The target is a helix-turn-helix protein from Burkholderiales, or possibly one domain of a larger protein. The site is largely helical, with a nonpolar patch of methionine, alanine, valine and leucine bordered by polar and positively charged side chains.

Target sequence: MDNKNTATQQASARQLIADIKAATGLSEAQIAKRLGISQPTVNRIVNGQGDCKTSTWMAITVLHQQVCLRPAPGNH

The starting design is an 89-residue minibinder: MSEEERNRYFEEMKRIAEELLRELEREGASEEMIETARKLIEAAEKKDQESFYQNLMKFVDLTRKSSSERIDDIFLRLVMVFGELADNQ

Folding the sequences together gives this model.
Amino acid sequence: MDNKNTATQQASARQLIADIKAATGLSEAQIAKRLGISQPTVNRIVNGQGDCKTSTWMAITVLHQQVCLRPAPGNH
Amino acid sequence: MSEEERNRYFEEMKRIAEELLRELEREGASEEMIETARKLIEAAEKKDQESFYQNLMKFVDLTRKSSSERIDDIFLRLVMVFGELADNQ
């Protein structure tokens, strides 16, 4: 598991949150609630400020897969 | 981190993975998803972080097409706890 490049994780997390917002319409506060983290933490990621912890990055990555990468409902 | 702190993470991961398994069974999920949840429990019991990670990633892949909101919520909690273990090493 590669957890040594927090700048890369921050850049990726920022883009993943942007995608989540576009796909769902959720606010930063609502995204924070879904992830179980503080809204200021989400805001820092969106604004490219500070490092992104591996736990935060993993949770964002999984949420992105759950809401952005799955086929649309009724794709059966 | 101390060995006791590390053990507490594995105990929590086991509890959440057991919750995941129960919900998968209740919903009649695929045998692959159920088996992967069993392997998550086993990896947590053995304190095998690498095996746990591999089965987490397999579970993500198995839900690529669809999953329920309940399963998704439980799984997101599990990922966060695993990530916290990884953060503290």

Its fourth helix lies across the target's Ser55, Met58, Ala59 and Val62, while the end of its third helix meets the target's Gln65 and Arg70. All structures and outcomes here are computed, and none has been confirmed by experiment. Each mutant is made from, and compared with, the current lead, initially the starting design.

## Glu84 to Met and Asp87 to Pro

Mutating the binder's Glu84 to Met and Asp87 to Pro, both in helix 4, gives a mutant that ranks far lower and cannot be placed reliably on the target. Glu84 only grazes the target's Ser55, but Asp87 hydrogen bonds to Ser55 and the target backbone at Thr54 and Ser55. Proline lacks the carboxylate and disrupts helices, making it the likelier cause, although the pair cannot be separated here.

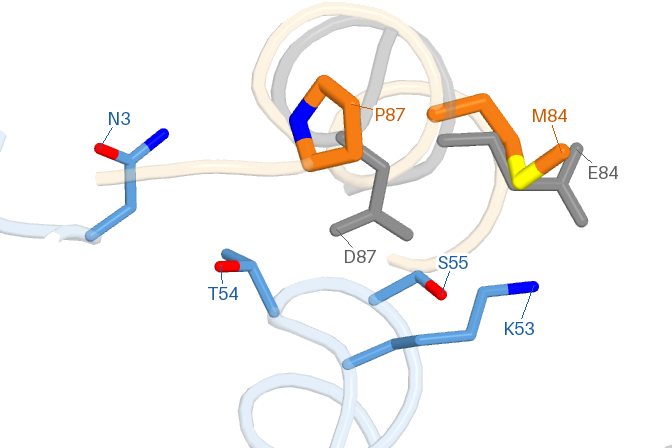
Asp87 to Pro and Glu84 to Met, overlaid on the earlier pose near the target's Lys53, Thr54 and Ser55, with old side chains gray, new ones orange and target residues blue. Dashes in these pictures mark polar contacts in a single prediction; only those that persist from model to model count as bonds in the text.

## Asp72 to His

Changing Asp72 to His in binder helix 4 is predicted to impair binding severely. Histidine keeps the packing and backbone hydrogen bond with the target's Gln66 but loses the salt bridge to Arg70. The binder's Thr63 also loses its hydrogen bonds to that arginine, suggesting that the negative charge organizes this edge of the interface.

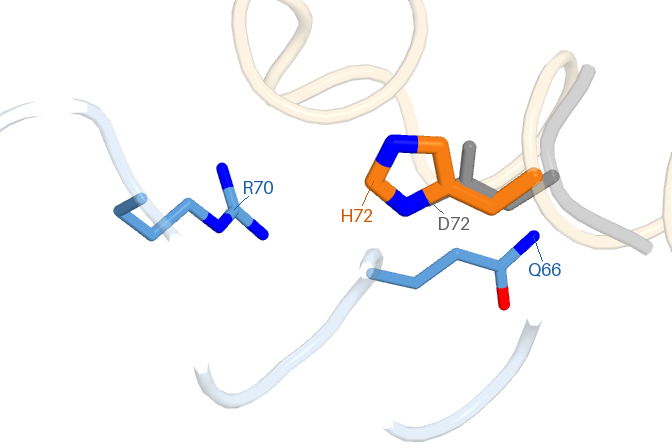
Asp72 to His beside the target's Gln66 and Arg70.

## Val60 to Phe

With Val60 mutated to Phe in helix 3, the modelled interface improves. Valine packs only against the target's Gln65, whereas phenylalanine also reaches Thr61 and Val62 and adds a backbone hydrogen bond with Gln65. The broad ring probably covers surface that valine leaves exposed. Nearby, the binder's Thr63 trades one hydrogen bond to the target's Arg70 for one to Gln65. This mutant becomes the current lead.

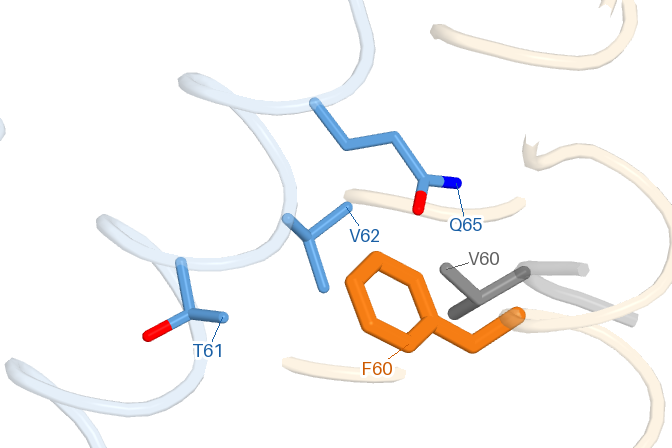
Val60 to Phe against the target's Thr61, Val62 and Gln65.

## Phe60 to Met

Replacing the binder's Phe60 with Met is expected to hurt. Methionine preserves the contacts with the target's Val62 and Gln65, including the backbone hydrogen bond, but misses Thr61. A slender, flexible chain appears to cover this surface less well than a flat ring, and Phe60 stays.

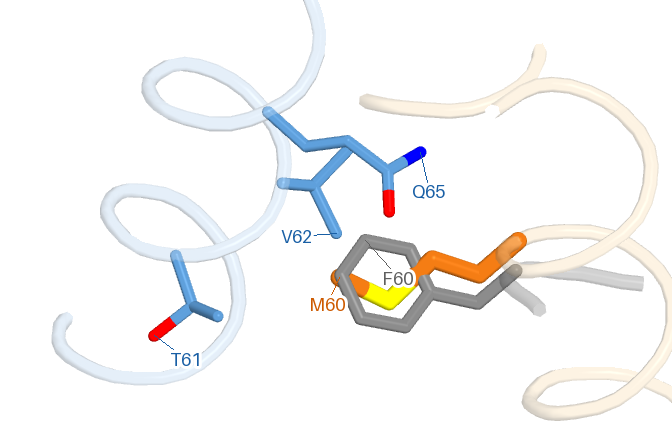
Phe60 to Met near the target's Thr61, Val62 and Gln65.

## Tyr9 to Phe and Leu76 to Ile

The mutant combining Tyr9 to Phe in helix 1 with Leu76 to Ile in helix 4 ranks higher. Neither residue at position 9 makes a lasting target contact. Leu76 rests on the target's Ala59 and Val62, while isoleucine keeps Val62 and exchanges Ala59 for Leu35, Leu63 and Gln66. Its different branching may suit this mostly nonpolar surface, but an indirect effect of Phe9 cannot be excluded. Both mutations pass into the current lead.

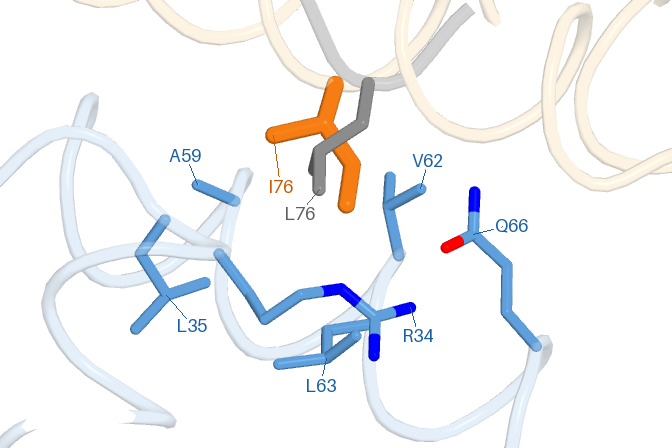
Leu76 to Ile among the target's Arg34, Leu35, Ala59, Val62, Leu63 and Gln66.

## Arg64 to Ile

Arg64 to Ile, in the loop after binder helix 3, is predicted to be harmful. Both side chains pack against the target's Gln65, and the binder's Thr63 even regains a hydrogen bond to that glutamine. The contacts do not explain the decline, and Arg64 is kept.

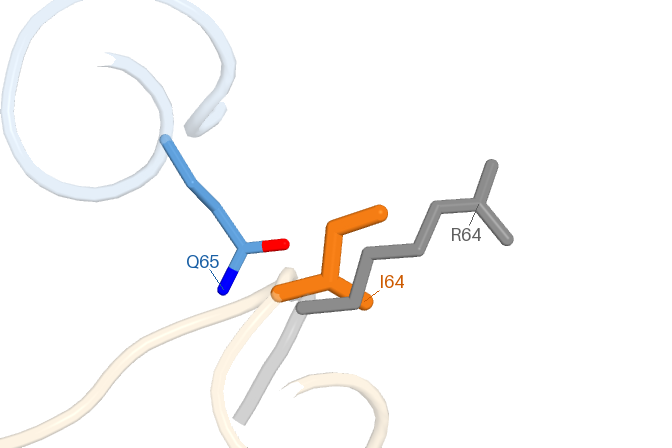
Arg64 to Ile next to the target's Gln65.

## Glu84 to Lys

Mutating Glu84 to Lys in helix 4 leaves the ranking about the same. Either residue only brushes the target's Ser55, so reversing the charge probably disturbs little. This tolerance adds to the suspicion that proline caused the earlier loss, though Met84 is not tested alone. The current lead retains Glu84.

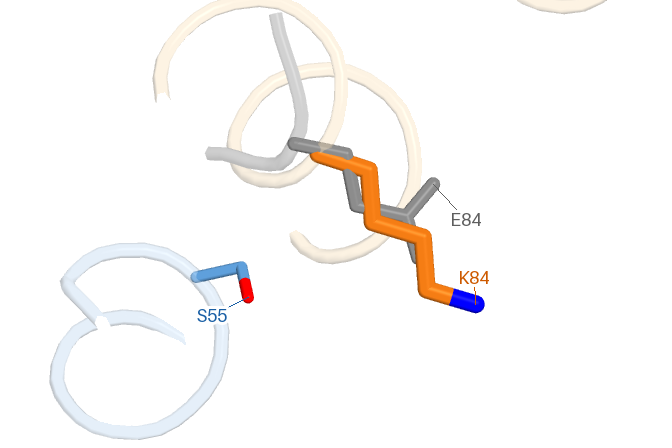
Glu84 to Lys near the target's Ser55.

## Phe75 to Thr

When Phe75 in helix 4 becomes Thr, the modelled interface deteriorates. Phenylalanine packs against the target's Val62, whereas threonine makes only glancing contact with Val62 and Gln66. The ring seems to supply a nonpolar fit that the replacement cannot reproduce.

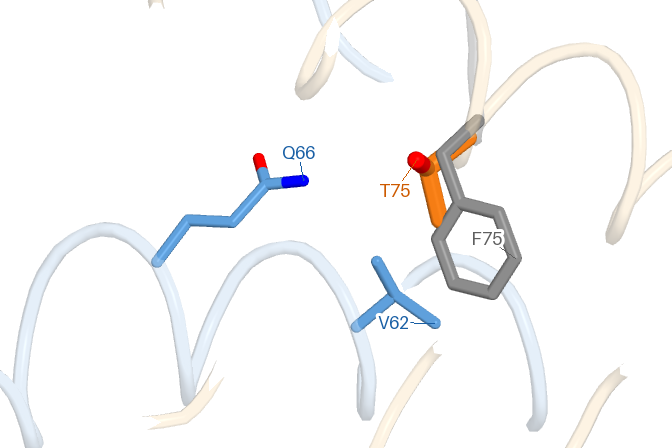
Phe75 to Thr facing the target's Val62 and Gln66.

## Asp73 to Val

Asp73 to Val, also in helix 4, is predicted to be harmless but brings no gain. The aspartate lies at the fringe of the target's Arg34 without forming a salt bridge, and valine is equally peripheral. Proximity to an opposite charge apparently counts for little here. The mutation is not carried forward.

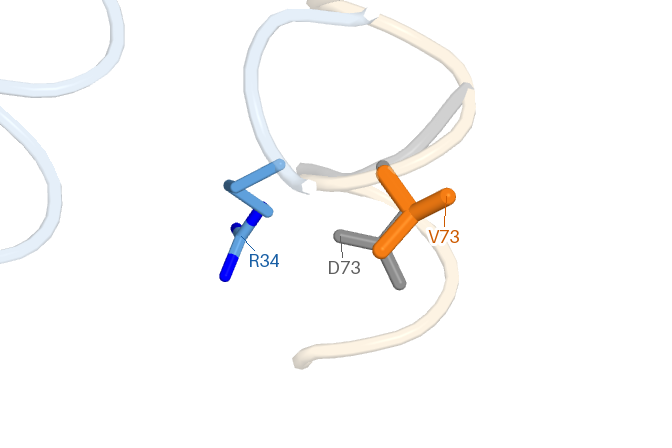
Asp73 to Val near the target's Arg34.

## Phe75 to Ala

Trimming the binder's Phe75 to Ala is expected to hurt greatly. Alanine loses the target's Val62 and only skims Gln66, and the binder's Phe60 stops packing against the target's Gln65. New contacts from binder Val79 to target Ala59 and from binder Asp87 to target Thr54 do not compensate. Removing the ring may let the binder settle differently across the site.

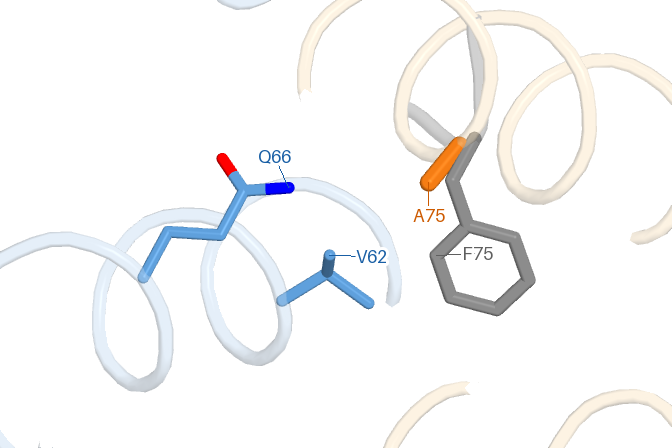
Phe75 to Ala facing the target's Val62 and Gln66.

## Lys65 to Glu

The binder loop mutation Lys65 to Glu ranks about level with the current lead. An acid near the target's Arg70 might seem attractive, but glutamate, like lysine, has only marginal contact with Arg70 and Pro71. No salt bridge forms, and Lys65 remains.

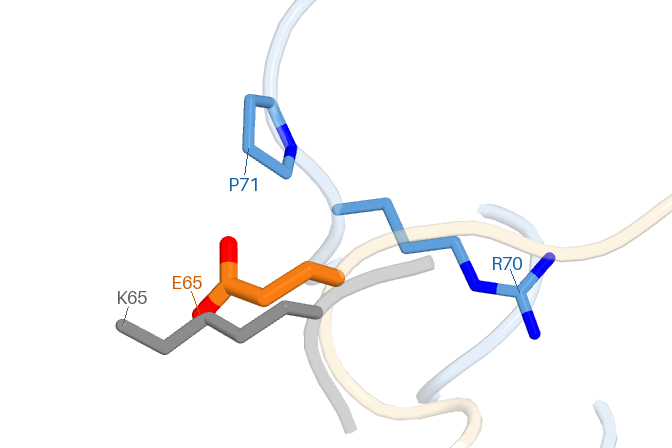
Lys65 to Glu near the target's Arg70 and Pro71.

## Phe60 to Leu and Glu84 to Lys

Pairing Phe60 to Leu with Glu84 to Lys is predicted to impair binding. Leucine still packs against the target's Val62 and Gln65, but loses Thr61, the backbone hydrogen bond with Gln65, and a contact the ring makes with Met1 in this lead. Lys84 again only grazes the target's Ser55. Since it is neutral alone, Leu60 is the probable cause, echoing the result with methionine.

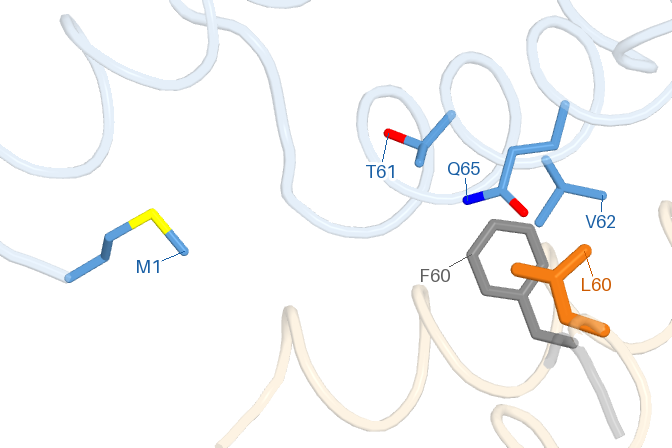
Phe60 to Leu with the target's Met1, Thr61, Val62 and Gln65.

## Phe75 to Leu

The mutant with Leu in place of Phe75 ranks far lower. Leucine still packs against the target's Val62, so that contact alone does not explain the outcome. Elsewhere, the target's Gln66 loses its backbone hydrogen bond with the binder's Asp72 and its packing with Ile76. Because leucine fares worse than the smaller threonine, size and hydrophobicity are not enough, and the ring's shape may help position helix 4.

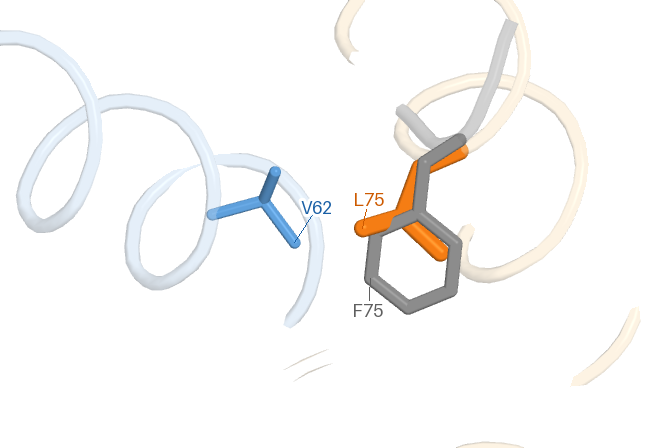
Phe75 to Leu against the target's Val62.

## Asp72 to Arg and Val79 to Leu

Asp72 to Arg together with Val79 to Leu, both in helix 4, is predicted to be very harmful, and no dependable binding pose emerges. Arginine puts a positive charge where aspartate pairs with the target's Arg70. Leucine adds bulk where valine fits against the target's Met58 and Val62. Repulsion and crowding are both plausible, and this mutant cannot distinguish them.

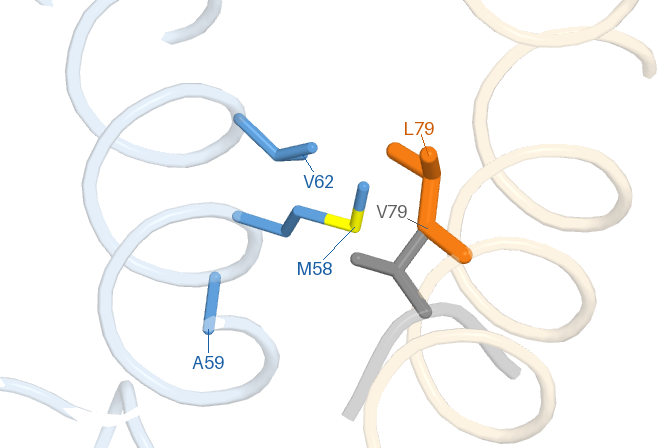
Val79 to Leu near the target's Met58, Ala59 and Val62.

## Ala86 to Leu

Extending Ala86 to Leu near the end of helix 4 is predicted to improve binding. Alanine has no persistent target contact, while leucine lightly touches the target's Thr54 and Met58, and the binder's Asp87 stops packing against Thr54. Leucine may extend the nonpolar cover around Met58, although such light contacts only partly explain the gain. Leu86 joins the current lead.

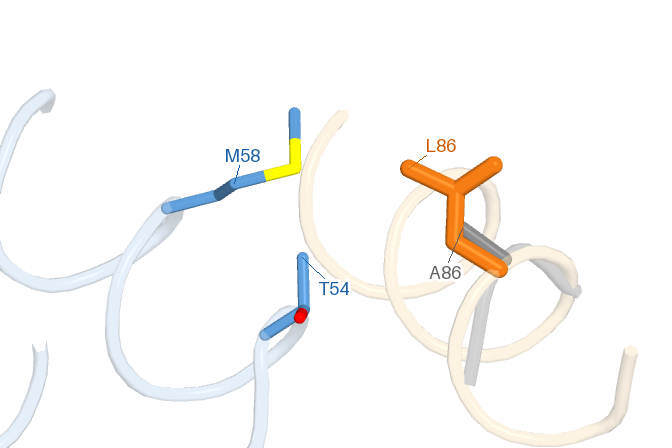
Ala86 to Leu beside the target's Thr54 and Met58.

## Asp72 to Ser

With the binder's Asp72 changed to Ser, the mutant ranks lower. Serine packs against and hydrogen bonds to the target's Gln66, but the salt bridge to Arg70 disappears, as does the backbone hydrogen bond between that arginine and the binder's Thr63. A new salt bridge from binder Glu69 to target Arg34 does not make up the difference. As with histidine, losing the negative charge is the likely cost.

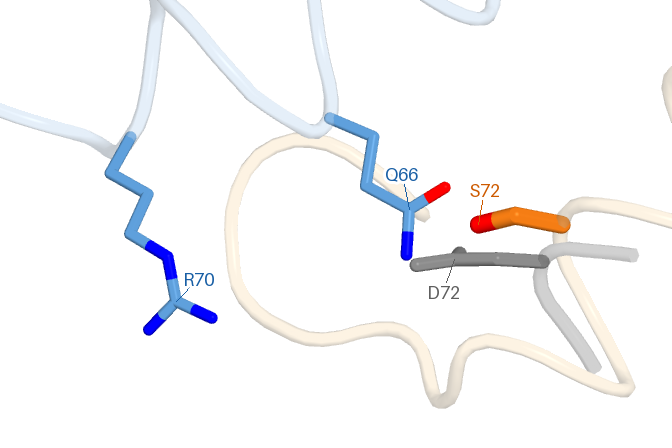
Asp72 to Ser beside the target's Gln66 and Arg70.

## What the target asks of a binder

The best design overall carries Tyr9 to Phe, Val60 to Phe, Leu76 to Ile and Ala86 to Leu. It ranks far higher than the starting design, and its interface is predicted with confidence.

Final sequence: MSEEERNRFFEEMKRIAEELLRELEREGASEEMIETARKLIEAAEKKDQESFYQNLMKFFDLTRKSSSERIDDIFIRLVMVFGELLDNQ

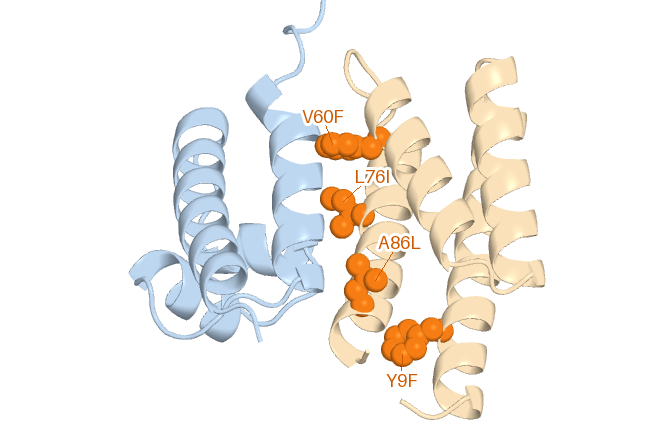
The final complex, with the target pale blue, the binder pale orange and side chains that differ from the start as orange spheres.

The predictions favor a nonpolar center built around the target's Val62 and Met58. Phenylalanine is preferred at binder position 60, where it spans the target's Thr61, Val62 and Gln65, and at position 75, against Val62. The binder's Ile76, adopted together with Phe9, and Val79 continue this surface, and Leu86 lightly extends it. Its Met80 and Phe82 cover the target's Ser55 and Met58 but are never varied.

At the edges, the predictions favor polar anchors. The binder's Asp72 pairs with the target's Arg70, supported by the backbone hydrogen bond from binder Thr63, and Arg64 is preferred to isoleucine beside the target's Gln65. At the other end, binder Asp87 hydrogen bonds to the target's Thr54 and Ser55. Binder positions 65, 73 and 84 tolerate the charge changes tried singly. The models argue against replacing the ring at 60 or 75, removing the acid at 72 and, less certainly, placing proline at 87.